Q: What is the target?

A: Shikimate kinase from Campylobacterales, an enzyme in the pathway to aromatic amino acids.

Q: Here is its sequence, possibly a single domain: MVVYDNVVLIGFMGSGKTSVGKVLARHLCKTFVDVDTVIEKEQNCSVSEIFADKGEEYFRSLEQKCINELTQNKGQVIATGGGLPIYSEISKKSLIIYIDADFDVILGRLPAKERAKRPLLHDESRAKGLFKERIGRYEELANFRVDANQSIPTFIHVALDYVLDQRVL
And the starting 78-residue minibinder: SEEDMTQEEIEELLEELRRLLEEYRRMIEAGDEDDEEAIEEVRRRVIRAYRRLFRSPNITPEQFQQLQELMRMLNKLL
Where do they meet?

A: The binder's second and third helices cover target residues R26 to K30 and the stretch from P153 to L169, a mix of helix and loop. All structures and outcomes here are computed predictions, not laboratory measurements.

Q: What happens with R51E+M71F in the binder?

A: It scores far below the starting design, which is the current lead. Binder R51 forms salt bridges with target D161 and D165, while binder M71 rests against target L28 and C29. The mutant has no reliable placement, but glutamate would plausibly repel those aspartates.

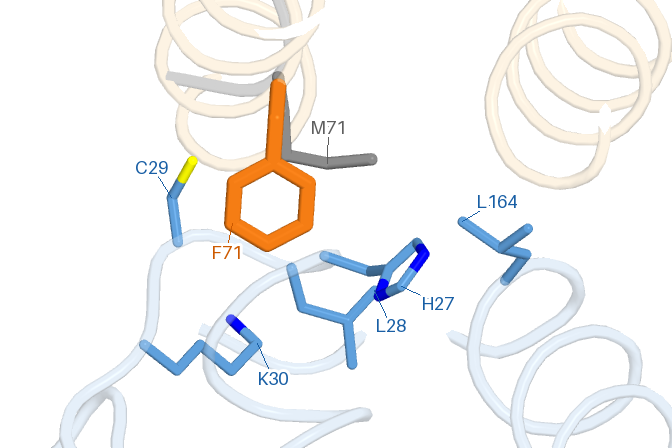
M71F overlaid on the earlier pose near target L28 and C29, with the old side chain gray, the new orange and target residues blue. Each close-up shows one of several predicted models, with close polar atoms joined by dashes; the text goes by what most predictions agree on, which may be fewer bonds.

Q: And F54T+R55L+M71F+N75M?

A: This falls far below the current lead. On helix 2, threonine trades F54's contacts with target H27, L160 and L164 for a hydrogen bond to H27, and leucine loses R55's salt bridge to target D161. On helix 3, F71 adds contact with target L164, but methionine gives up N75's hydrogen bond to the target's L28 backbone.

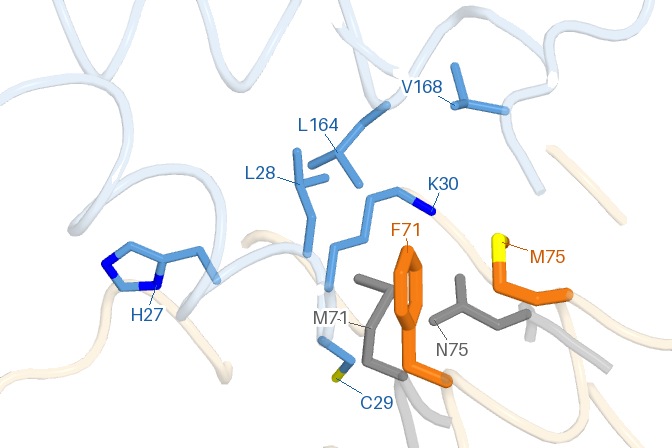
M71F and N75M beside target L28, C29, K30 and L164.

Q: How does R43Q+Q68Y fare?

A: Far below the current lead, with no dependable pose. Binder R43 normally hydrogen-bonds to the backbone of target L164 and Q166, and binder Q68 to that of target R26. Disturbing these links at both ends of the site may be the cost.

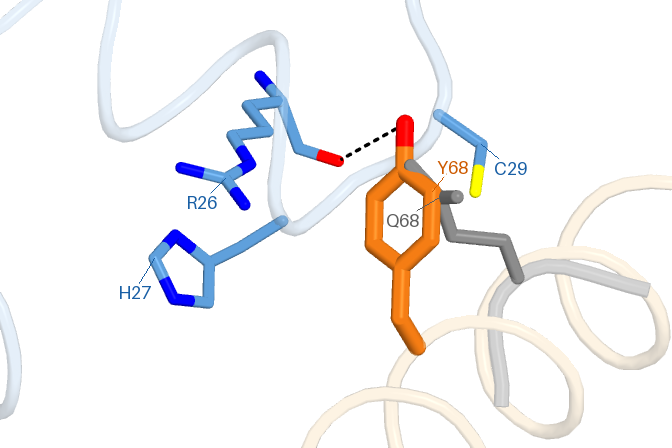
Q68Y near target R26, H27 and C29.

Q: What about R51K+M71L?

A: The mutant scores below the current lead. Binder K51 keeps the salt bridge to target D165, loses the one to D161 and gains contact with L164. Binder L71 touches target L28 and C29 as methionine does, while binder R55 loses contact with target H157. Either edit could be responsible.

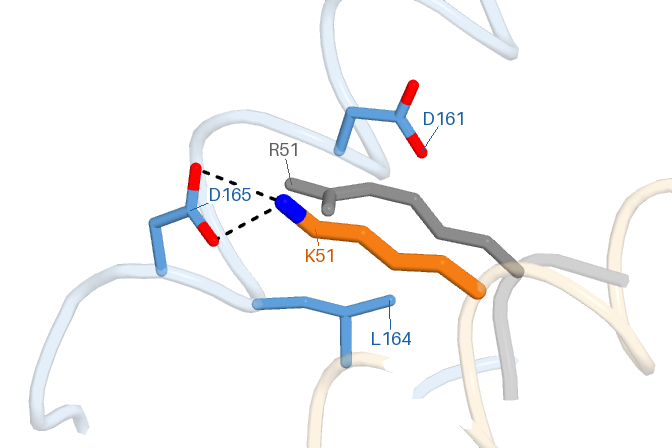
R51K with target D161, L164 and D165.

Q: And M71Q+L78R?

A: It lands far below the current lead and cannot be placed with confidence. Polar glutamine probably suits target L28 and C29 poorly, and replacing the binder's terminal leucine, which touches target R167, could bring like charges together.

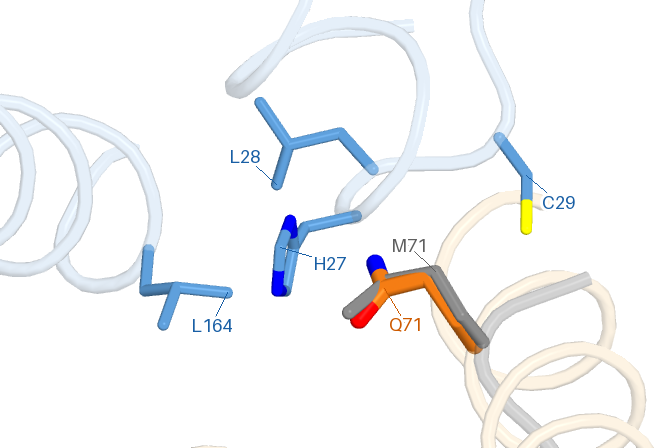
M71Q near target L28 and C29.

Q: What does R43K+F54R do?

A: It scores far below the current lead, with an uncertain pose. Arginine at binder position 54 would put a charge against target L160 and L164, and lysine may not reproduce R43's backbone hydrogen bonds.

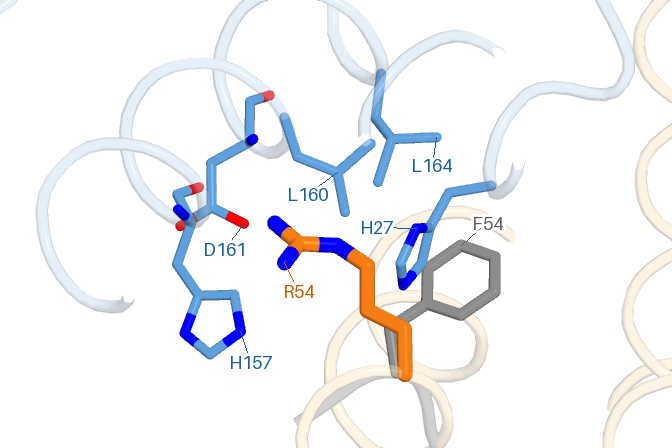
F54R overlaid on the earlier pose near target H27, L160 and L164.

Q: How about R51S+Q68L?

A: The result is far below the current lead, and no trustworthy pose emerges. Serine cannot form R51's salt bridges, and leucine's side chain cannot hydrogen-bond to the target's R26 backbone.

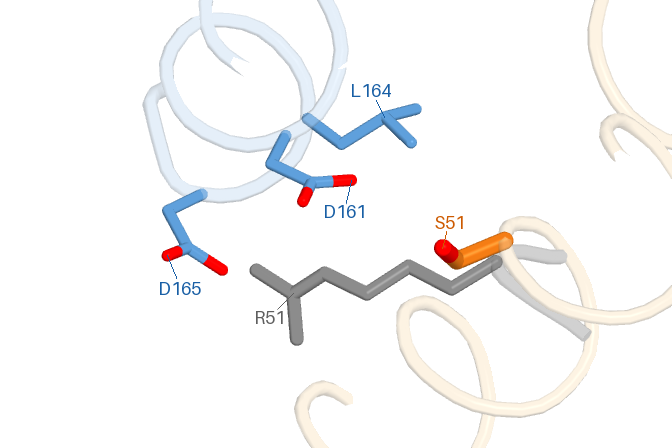
R51S overlaid on the earlier pose near target D161 and D165.

Q: And E40K+F54M?

A: This mutant comes in below the current lead. Reversing the charge at binder position 40 removes its salt bridge to target R167. Methionine keeps F54's contacts with target H27 and L160 but misses L164. Binder Y50 gains a hydrogen bond to the target's H27 backbone, apparently without compensating.

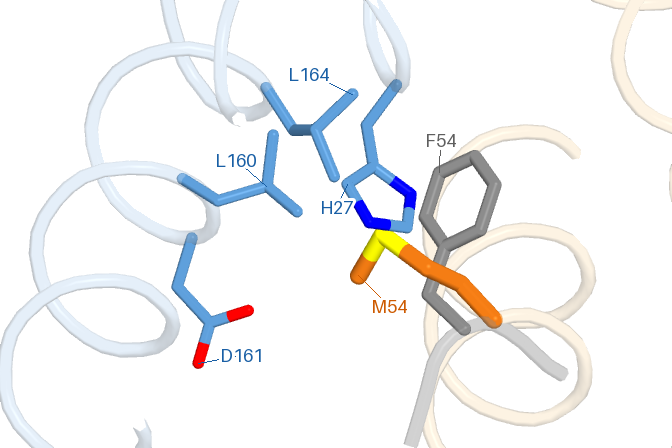
F54M among target H27, L160 and L164.

Q: What comes of D4R+V42Q?

A: It scores above the current lead and replaces it. Neither binder position, in the opening loop and helix 2 respectively, holds a steady target contact before or after. Binder L78 now touches target V168 and L169, but the contacts do not explain how the edits help.

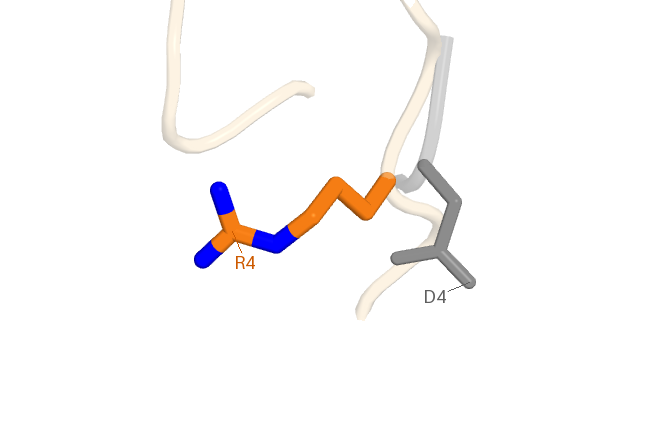
D4R, with no target residue close enough to draw.

Q: Building on that, R51K+K76A?

A: This rises above the current lead, so both edits carry forward. Binder K51 again bridges to target D165 and lies against D161 and L164. Position 76, on binder helix 3, has no steady target contact either way. The contrast with R51K+M71L casts suspicion on M71L, though the backgrounds differ and R51K is never tested alone.

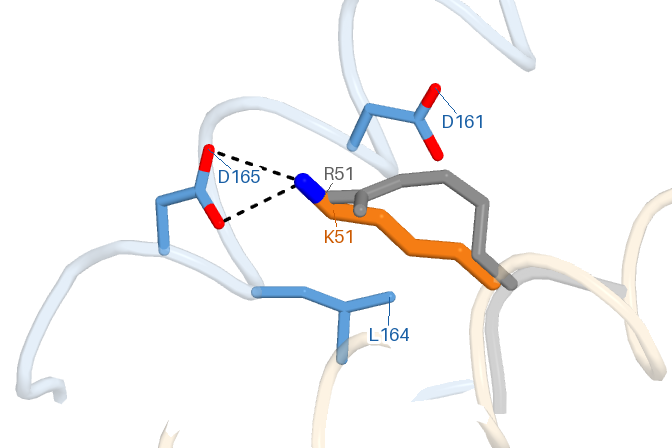
R51K beside target D161, L164 and D165.

Q: What about E40L+F54M+F64L+R72Y?

A: It drops far below the current lead. Binder L40 touches target M1 instead of pairing with R167. Leucine at binder position 64 loses the ring's contacts with target R26 and H27, and nearby binder Q68 loses its hydrogen bond. M54 and Y72 retain their predecessors' target partners, so the other edits look more suspect.

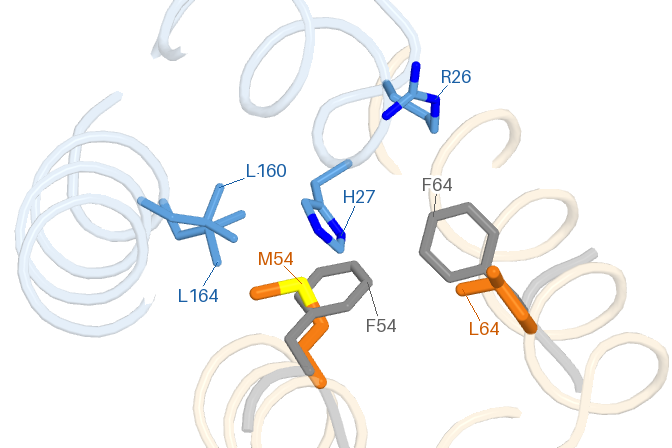
F54M and F64L near target R26, H27, L160 and L164.

Q: And R55L+Q68Y?

A: That scores far below the current lead. Binder L55 still touches target H157 but cannot pair with D161, and binder Y68 still touches target C29 but loses the R26 hydrogen bond. Binder R43's backbone links also vanish. K51 picks up a bridge to D161, seemingly too little to offset these losses.

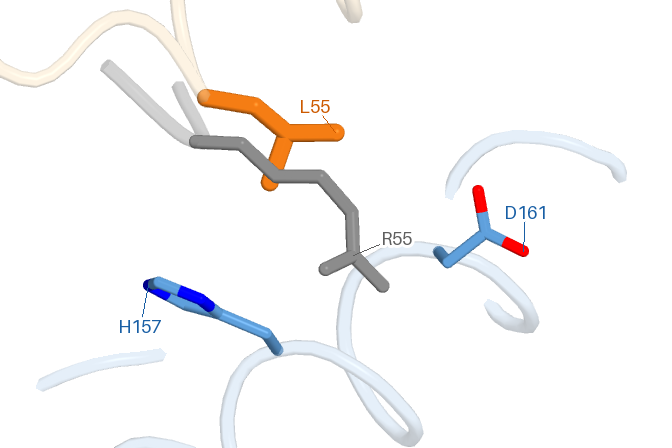
R55L beside target H157 and D161.

Q: How does F54L+M71V do?

A: It ends up far below the current lead. Binder L54 reaches target H27 and L160 but not L164, while V71 keeps target L28 and C29. Both side chains remain hydrophobic but are smaller, so they may fill the interface less well.

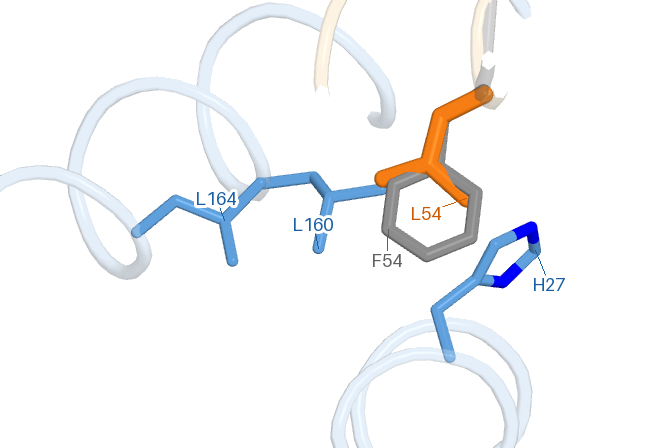
F54L among target H27, L160 and L164.

Q: What about E40R+K51E?

A: The pair scores far below the current lead. Binder R40 loses the salt bridge to target R167. Binder E51 loses the one to target D165 and puts a negative charge beside D161. Both reversals plausibly work against the target's local charges.

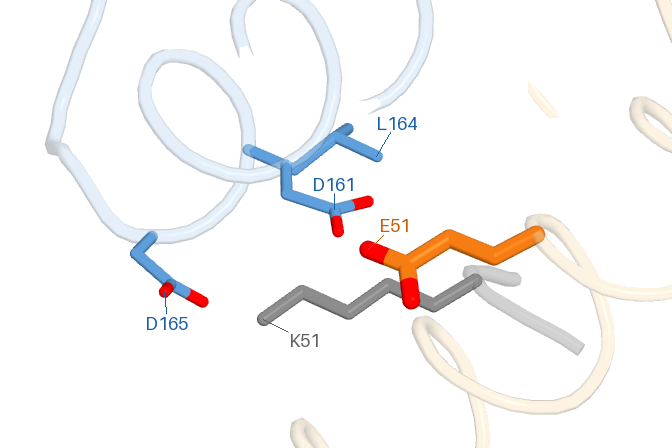
K51E near target D161, L164 and D165.

Q: And E2F+R45K+Y50F+L74Y?

A: This mutant scores above the current lead and takes over. In the binder's opening loop, E2 has no steady target contact, whereas F2 settles against target P153 and H157, whose rings suit an aromatic partner. Binder F54 adds a backbone hydrogen bond to H157. Binder positions 45 and 74 still lack steady contacts, and 50 still only grazes target L164. F2 is a plausible contributor, but no mutant isolates it.

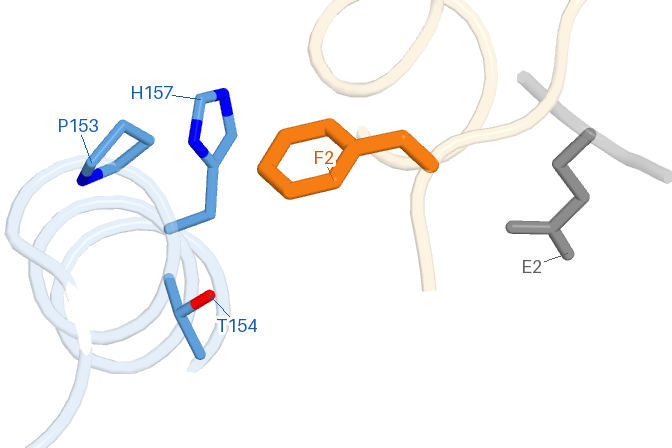
E2F near target P153, T154 and H157, with the old binder overlaid on the new pose.

Q: What does K51L+F64W give?

A: A score below the current lead. Binder L51 adds contact with target L160 but gives up the D165 salt bridge, and binder W64 keeps target R26 and H27. Elsewhere, the binder loses R55's salt bridge, Q68's hydrogen bond and F54's contact with target L164, suggesting that the extra hydrophobic surface comes at its neighbours' expense.

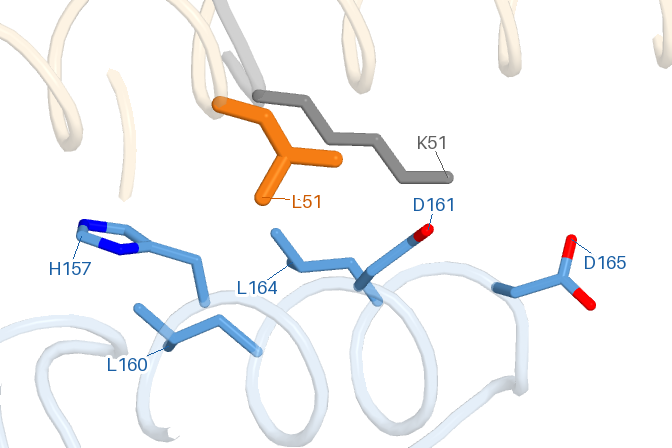
K51L near target L160, D161, L164 and D165.

Q: Which design is best overall?

A: The one carrying E2F+D4R+V42Q+R45K+Y50F+R51K+L74Y+K76A, which scores far above the start and has a confidently predicted interface.
Its sequence is: SFERMTQEEIEELLEELRRLLEEYRRMIEAGDEDDEEAIEEQRRKVIRAFKRLFRSPNITPEQFQQLQELMRMYNALL

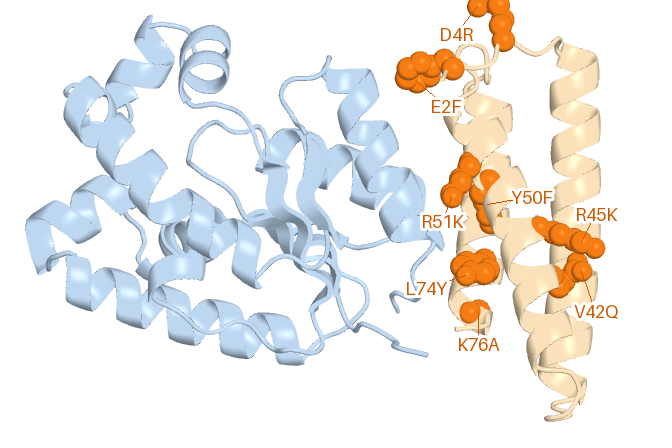
The final complex, with the target pale blue, the binder pale orange and side chains that differ from the start as orange spheres.

Q: What does this target want from a binder?

A: Edits always come in groups, so individual preferences are inferences. The predictions favor a hydrophobic centre: binder F54 against target H27, L160 and L164, I47 against L164, F64 against R26 and H27, and M71 against L28 and C29. Binder F2 extends this cover to target P153 and H157.

Around it, they favor complementary charges, with binder lysine or arginine at 51 and arginine at 55 facing target D161 and D165, and binder E40 facing target R167. Binder R43, Q68 and N75 supply hydrogen bonds to the target's backbone.

They disfavor reversing the charges at 40 and 51, swapping those hydrogen-bonding side chains for hydrophobic ones, and replacing F54, F64 or M71, even with other hydrophobic residues. Every mutant that improves the prediction keeps that centre intact and includes edits outside the existing contacts.